# Fitting a minibinder to the helical surface of a putative regulatory protein

The site on this target, a putative regulatory protein from the Terrabacteria group, posed a problem of mixed chemistry. Its helices presented aliphatic and aromatic side chains alongside arginines and acidic residues, so a binder had to cover nonpolar surface while accommodating both kinds of charge.

Target sequence: MAAQGGRIVDELRSWGANYTEFTRRFAAQLGLHSTDAAALVEILYAEDQGQPLSLARLSERVSLTSGATTALVDRLEKAGHIVRTRGEHSDRRVVTLRSGPEIGKAATEFFTPFAGRMTTMMSAYPPELIGQFEEFLKDMRRTLTALLAEEYRENRPRERG

Starting minibinder, 66 residues: SWRSLLRSLFELTRDAAKSGMLTKQEAKNTLKGLRMFAHLVFGKNSKEFAELHDEIVKEIDKLPDN

Computed backbone of the complex, before any changes:
Amino acid sequence: MAAQGGRIVDELRSWGANYTEFTRRFAAQLGLHSTDAAALVEILYAEDQGQPLSLARLSERVSLTSGATTALVDRLEKAGHIVRTRGEHSDRRVVTLRSGPEIGKAATEFFTPFAGRMTTMMSAYPPELIGQFEEFLKDMRRTLTALLAEEYRENRPRERG
Amino acid sequence: SWRSLLRSLFELTRDAAKSGMLTKQEAKNTLKGLRMFAHLVFGKNSKEFAELHDEIVKEIDKLPDN
Repeated sequence: MAAQGGRIVDELRSWGANYTEFTRRFAAQLGLHSTDAAALVEILYAEDQGQPLSLARLSERVSLTSGATTALVDRLEKAGHIVRTRGEHSDRRVVTLRSGPEIGKAATEFFTPFAGRMTTMMSAYPPELIGQFEEFLKDMRRTLTALLAEEYRENRPRERG
Repeated sequence: SWRSLLRSLFELTRDAAKSGMLTKQEAKNTLKGLRMFAHLVFGKNSKEFAELHDEIVKEIDKLPDN
């Protein structure tokens, strides 16, 4: 029983590894470093959602300093993949980032087959099973939280008669 | 629903980071993967998961390094 909880966490870790590998492949197709491709994907997603990123928000999402983020953005802009704009934010001095003229198509062509495969996979699961899995995940979260609270109390120095 | 399930996976990732079962970097990578999945499947309707990602990353950044 306890081993299944550990395997679910292993699958969560696997999601991160898969993201890294997808980003690496997209980067290779564009001749970019993986960090640059990851940032580009973040810029494209935010624009598609109607919330173009500021430089500060991109820095947070890619976990880079403001200086490293600016250097990365400079490379993407020089490559023609993004453009900087001002005056689109409530603070008119804030730079926001948008896609260049051709990169949206390249990203769509790269990611669309994966999206199709995922949608097909999802359709194979009946709603009842998805509901049961959701409840299992909530129960697992509650169990982890309870164990952490117990471990904290047990590890504190207490004198008990 | 798939949206509810995905939200639960984000929240489990946060709690796994708090418990030390995932490192901070592992958790952040997992959240990026979950966000990519949300965008691929829900498209423009995935905004709630971008917001959830950003909220959880802020919580994770406050954790001790591991």

Every structure and effect described here came from computing and comparing interfaces, and nothing was measured.

The starting binder had three helices. Helix 1 lay along the target's I130, L137 and R141, and the loop after it met V9 and R13. Helix 2 ran from the target's L12 and W15 toward Y45, F114 and M122, while helix 3 made mostly polar contacts. Each design was made from the best one so far, called the reference, and compared with it.

## 1. L34V and L40W

L34V and L40W, applied to the starting binder, yielded a design predicted to bind about equally well. Both sat in helix 2. Valine kept the leucine's contact with target W15, while tryptophan at position 40 retained target F111, F114 and A115 and also reached F22 and M118. The wider contact brought no net benefit, although the two substitutions could have offset each other. Neither was kept.

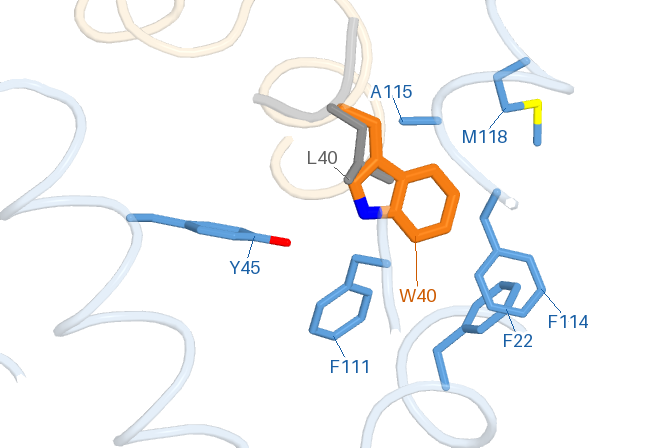
L40W, with the old side chain in gray, the new one in orange, and target residues including F22, F111, F114 and M118 in blue. Here and below, any dashes link polar atoms that lie close in one sampled model; the text goes by what most predictions agree on, which may be fewer bonds.

## 2. T30A

Once T30A was introduced, the binder was predicted to hold the target more tightly. This helix 2 threonine had rested against target L12 and hydrogen-bonded to its backbone. Alanine gave up the bond but kept the packing, and new contacts appeared between helix 1 and the target's V9 and E134. The smaller side chain probably let the binder settle more comfortably against the target helix. This design became the reference.

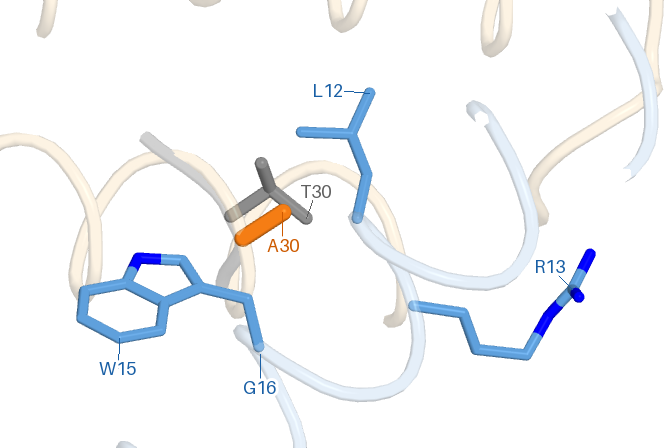
T30A beside target L12, R13, W15 and G16.

## 3. T13F and H39K

Together, T13F and H39K weakened the predicted interaction. In helix 1, T13 had only grazed target L12, whereas phenylalanine reached W15. In helix 2, H39 had touched target Y45, D48 and Q49 and hydrogen-bonded to D48; lysine kept Y45 and formed a salt bridge with D48 but lost Q49. The binder's A16 and L22 also lost contact with target V9. Either substitution could have been responsible, and both were dropped.

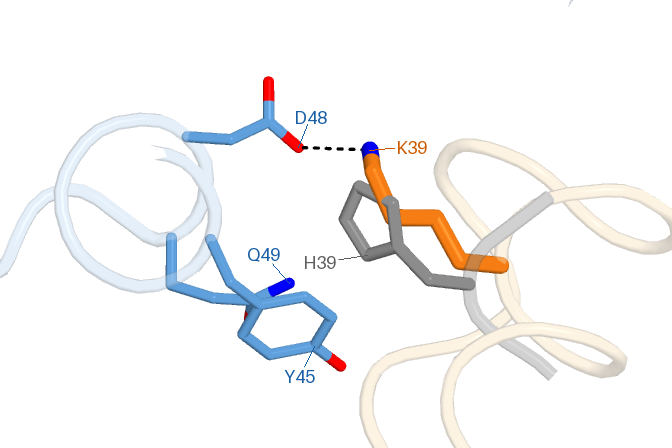
H39K with target Y45, D48 and Q49.

## 4. A30Y

A30Y, applied to the reference, yielded a far looser binder in the prediction. Alanine had sat against target L12, but the tyrosine variant could not be placed on the target with confidence, so its contacts were unknown. Most likely, the aromatic ring had no room where the two helices approached each other. Alanine stayed.

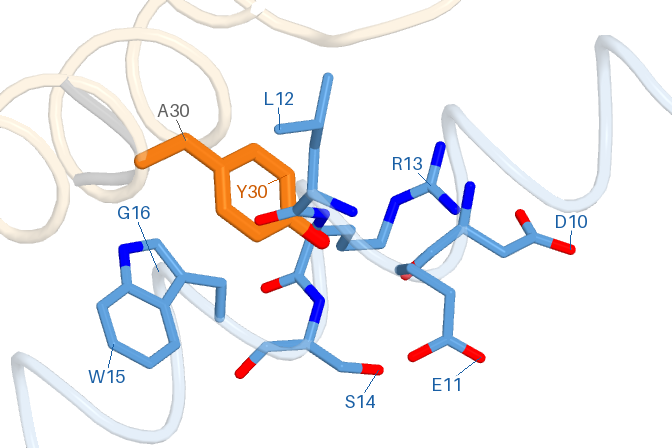
A30Y laid onto the earlier design's pose, with target residues D10 through G16.

## 5. A30V

With A30V in place, the binder was expected to bind more loosely. Valine touched target L12 just as alanine had, so the contacts alone did not explain the loss. Like threonine, however, valine branches at its beta carbon, which puts bulk near the backbone and suits a helix less well. All the residues tried here fitted the inference that this position had little spare room, and A30 was retained.

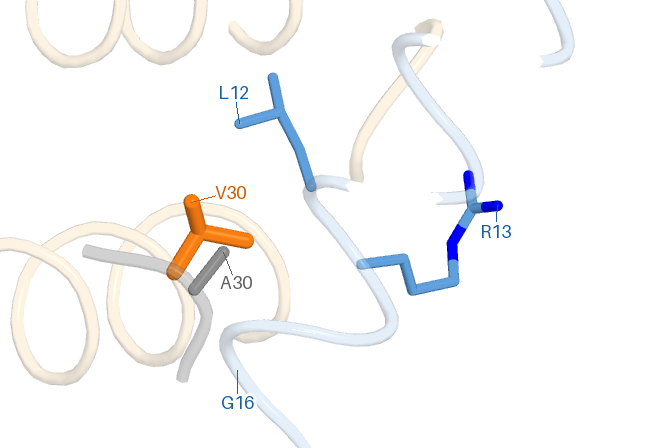
A30V beside target L12, R13 and G16.

## 6. R35E

The charge reversal R35E left the predicted interaction essentially alone. From helix 2, arginine had formed a salt bridge with target E42 while lying near the like charge of R61. Glutamate paired with R61 and lay near E42 instead, and the binder's K32 picked up a salt bridge to E42. Either charge met one attraction and one repulsion, which plausibly explained the tie. R35 stayed.

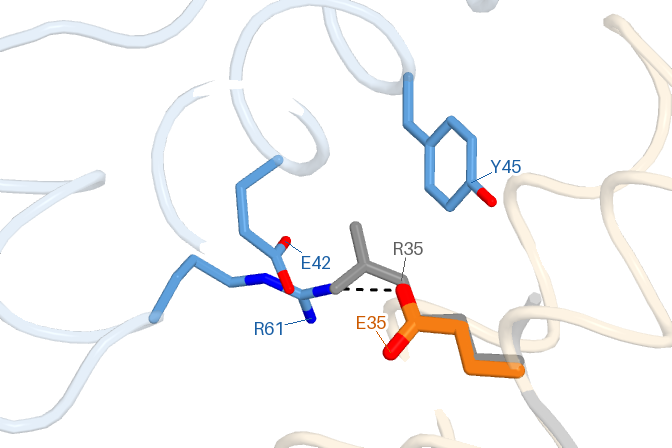
R35E with target E42, Y45 and R61.

## 7. L34A

L34A yielded a binder computed to be about equivalent to the reference. Leucine had leaned on target W15, which alanine scarcely reached. Elsewhere, the binder's M36 gained contact with target F111, and its A50 with target Y45. Either the leucine had contributed little or these adjustments made up for it. The substitution was not carried forward.

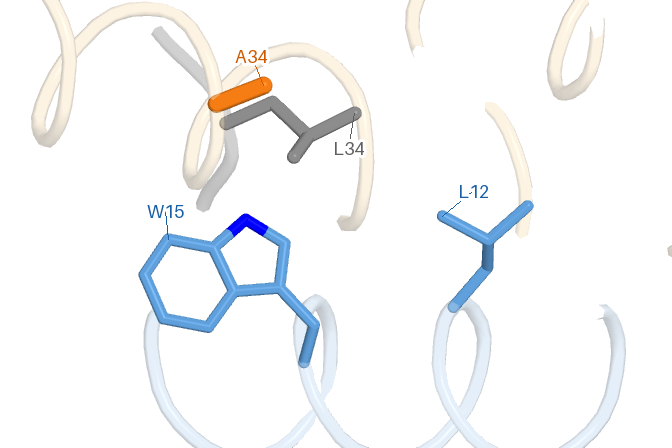
L34A near target L12 and W15.

## 8. S19A and L34F

Once S19A and L34F were made together, the modelled binding became tighter. In the reference, S19 of helix 1 had no stable partner, whereas alanine met target L148. Phenylalanine at position 34 kept target W15 and added L12. Nearby, the binder's L22 also reached target L12, and a backbone hydrogen bond to target W15 shifted from binder G33 to A30.

Fuller nonpolar packing was a reasonable explanation, but neither substitution was tested alone, so the credit belonged to the pair. Both joined T30A in the new reference.

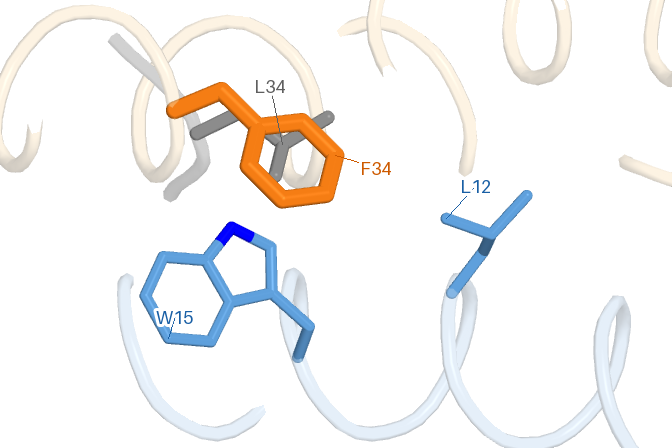
L34F near target L12 and W15.

## 9. A16L and D65P

The pair A16L and D65P made no clear difference to predicted binding. In helix 1, alanine had only brushed target V9 and L144, and leucine made full contact with both. Position 65, in the binder's tail, had no lasting partner as aspartate or proline. The added packing may have been offset by losses elsewhere, including the hydrogen bond from binder H39 to target Q49. Neither substitution was kept.

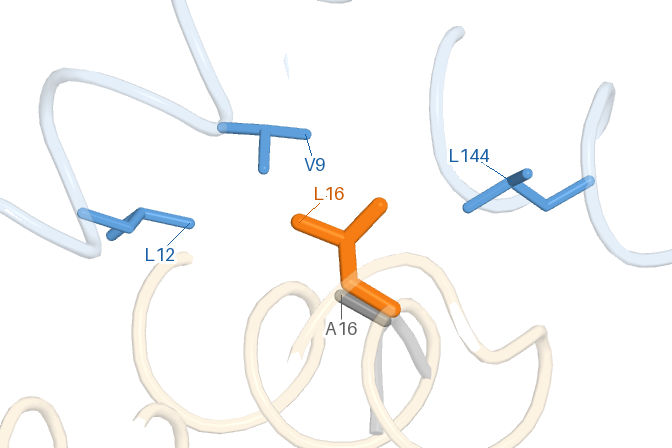
A16L with target V9, L12 and L144.

## 10. N66D

N66D, applied to the binder's C-terminal residue, gave a design with about the same predicted affinity as the reference. Neither asparagine nor aspartate engaged the target consistently, so the added negative charge was probably too remote to matter. N66 remained.

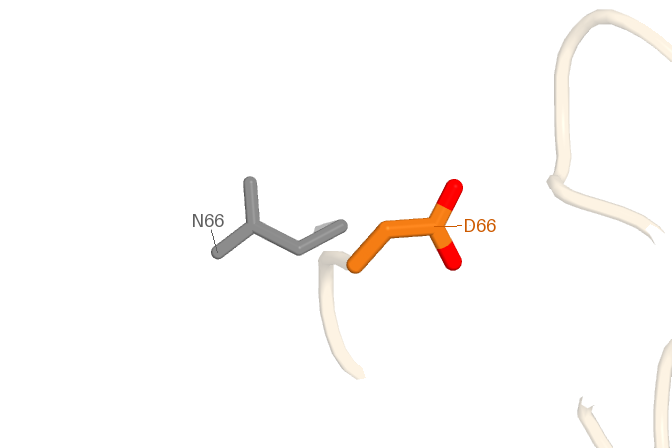
N66D, with no target residue close enough to be drawn.

## 11. F10Q

With F10Q introduced, the binder was predicted to bind as before. Although its neighbours in helix 1 touched the target, position 10 made no regular contact with either side chain. Exchanging the aromatic ring for a polar amide apparently took nothing important from the interface. The reference was unchanged.

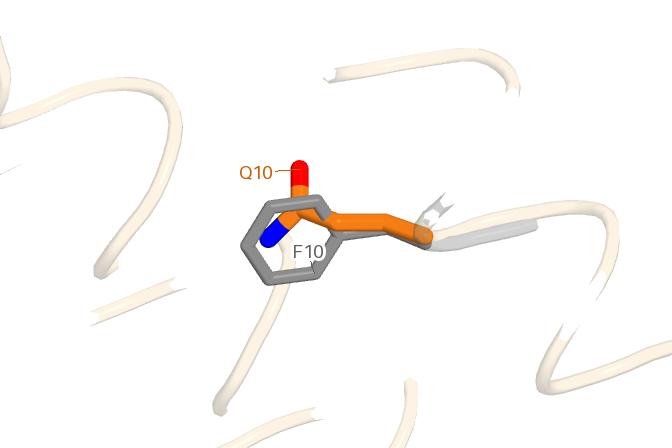
F10Q, with no target residue near enough to show.

## 12. K62A

K62A left the computed strength of the interaction about where it was. This helix 3 lysine had no settled contact with the target, and alanine made none either, suggesting that the positive charge played little part in recognition. The substitution was not retained.

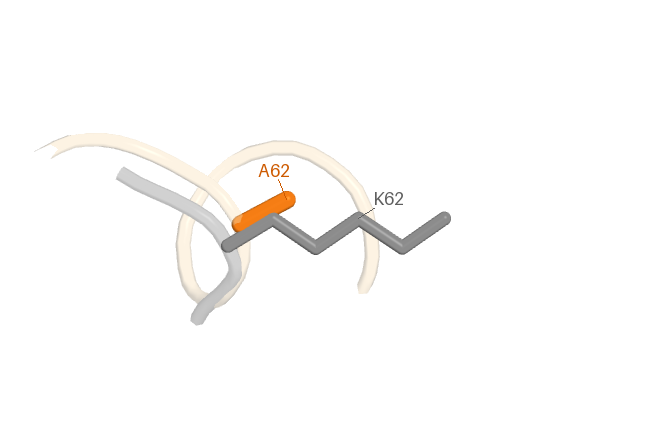
K62A, with no target residue within drawing range.

## 13. S8A and E48P

S8A and E48P yielded a binder predicted to match the reference. In helix 1, alanine lay against target L137 as serine had, suggesting that the hydroxyl was dispensable. Position 48 stayed clear of the target before and after. Proline often disrupts helices, but its place near the start of helix 3 may have made it tolerable. Neither substitution went forward.

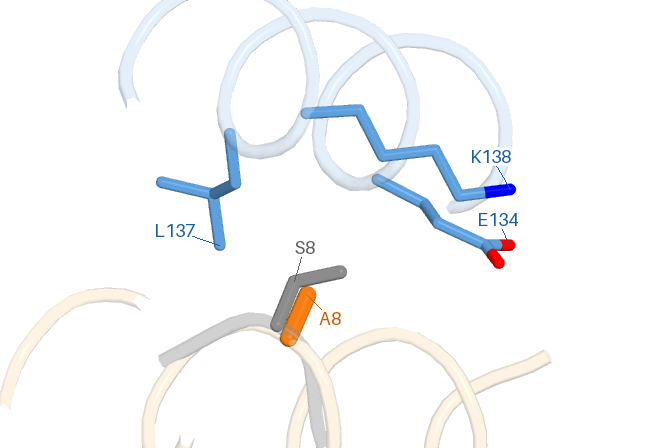
S8A with target E134, L137 and K138.

## 14. S8A and F49H

When S8A was combined with F49H, the binder was again expected to bind much as the reference did. Alanine preserved the contact with target L137, and position 49 in helix 3 had no persistent partner as phenylalanine or histidine. The unchanged contacts agreed with the neutral result, and the reference stood.

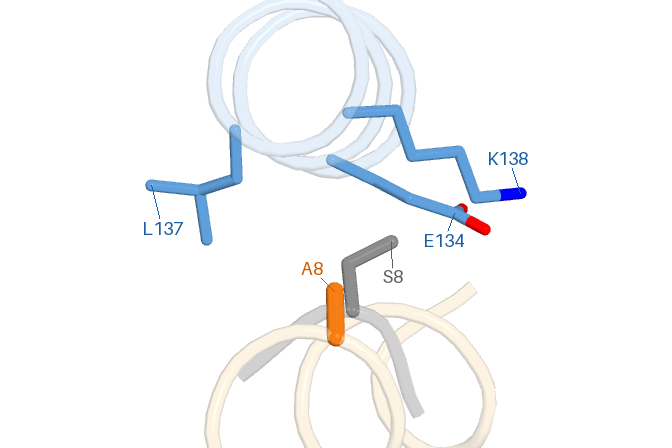
S8A beside target L137, with E134 and K138 also shown.

## 15. A19M and K32L

The combined effect of A19M and K32L was to leave predicted binding about the same. Methionine at the end of helix 1 kept target L148 and added L144, while leucine in helix 2 took over the lysine's contact with target Y19. Helix 2 gained other contacts, and binder A50 lost its hold on target Y45. The extra nonpolar surface brought no evident advantage, and neither substitution was kept.

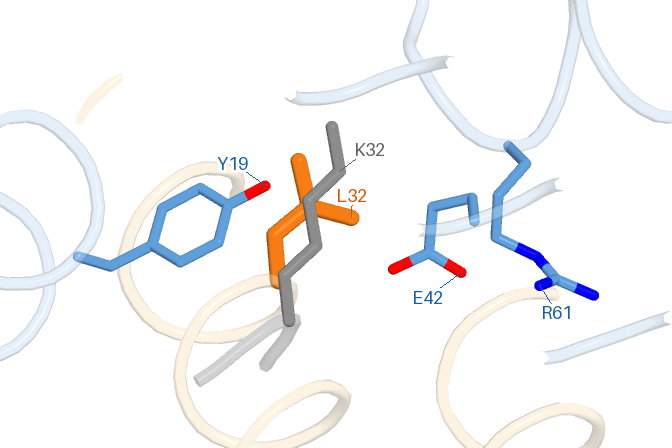
K32L with target Y19, E42 and R61.

## 16. L22E and V41P

L22E and V41P, applied together, yielded a much looser predicted binder that could not be reliably positioned on the target. The binder's loop residue L22 had nestled against target V9, L12 and R13, and its V41 in helix 2 had covered target M122. Glutamate may have put a charge into largely nonpolar packing, while proline, lacking a backbone NH, may have distorted the helix. Their effects could not be separated, and both were dropped.

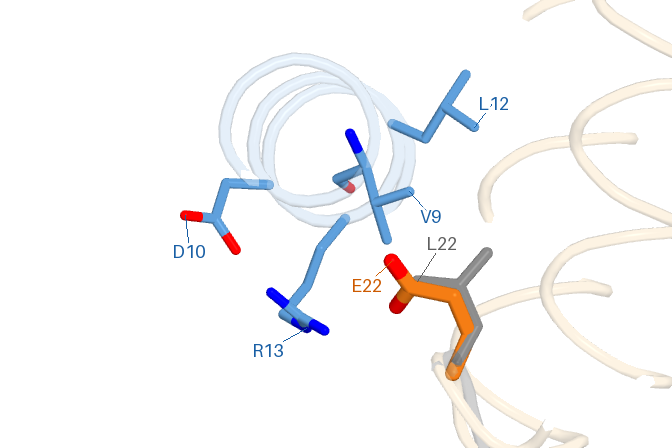
L22E laid onto the earlier design's pose, with target V9, D10, L12 and R13.

## The best design and what the target favored

Design 8 was the best overall. It carried S19A, T30A and L34F, had a confidently modelled interface, and was predicted to bind far better than the starting binder.

Final sequence: SWRSLLRSLFELTRDAAKAGMLTKQEAKNALKGFRMFAHLVFGKNSKEFAELHDEIVKEIDKLPDN

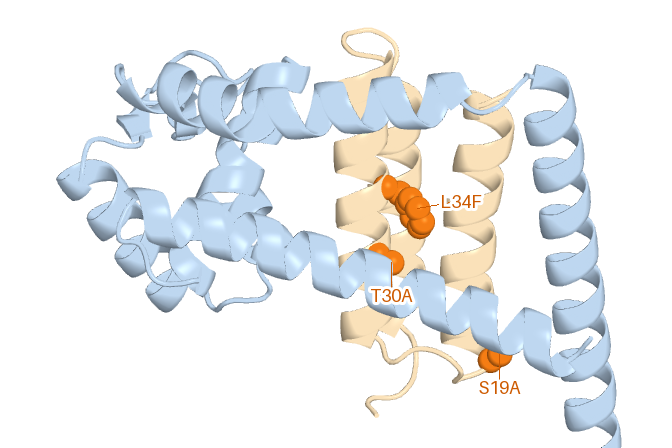
The whole final complex, with the target in pale blue, the binder in pale orange, and side chains that differ from the start as orange spheres.

The predictions favored a broad nonpolar face on the binder. Its W2, L5, L9 and L12 covered the target surface around I130, L137 and M140, while its M21 and L22 met target V9 and R13. Binder M36, F37, L40 and V41 covered the target's Y19, W15, F114 and M122. Salt bridges joined binder E11 and D15 to target R141, E26 to R13, and D54 to R61, and binder H39 hydrogen-bonded to target D48 and Q49. These roles rested on modelled contacts, as none of these residues was substituted alone.

The clearest preference was for a small side chain at binder position 30, where alanine outperformed threonine, valine and especially tyrosine. Alanine at 19 and phenylalanine at 34, facing target L148 and the L12 and W15 patch respectively, were favored as a pair. Reversing the charge at 35 or changing residues away from the interface offered no predicted gain, nor did the designs with larger nonpolar residues at 16, 19 or 40.

The predictions argued against bulk at position 30, against T13F with H39K, and strongly against L22E with V41P. They favored keeping a nonpolar residue at 22 and an intact helix 2, with alanine where that helix passed the target's L12.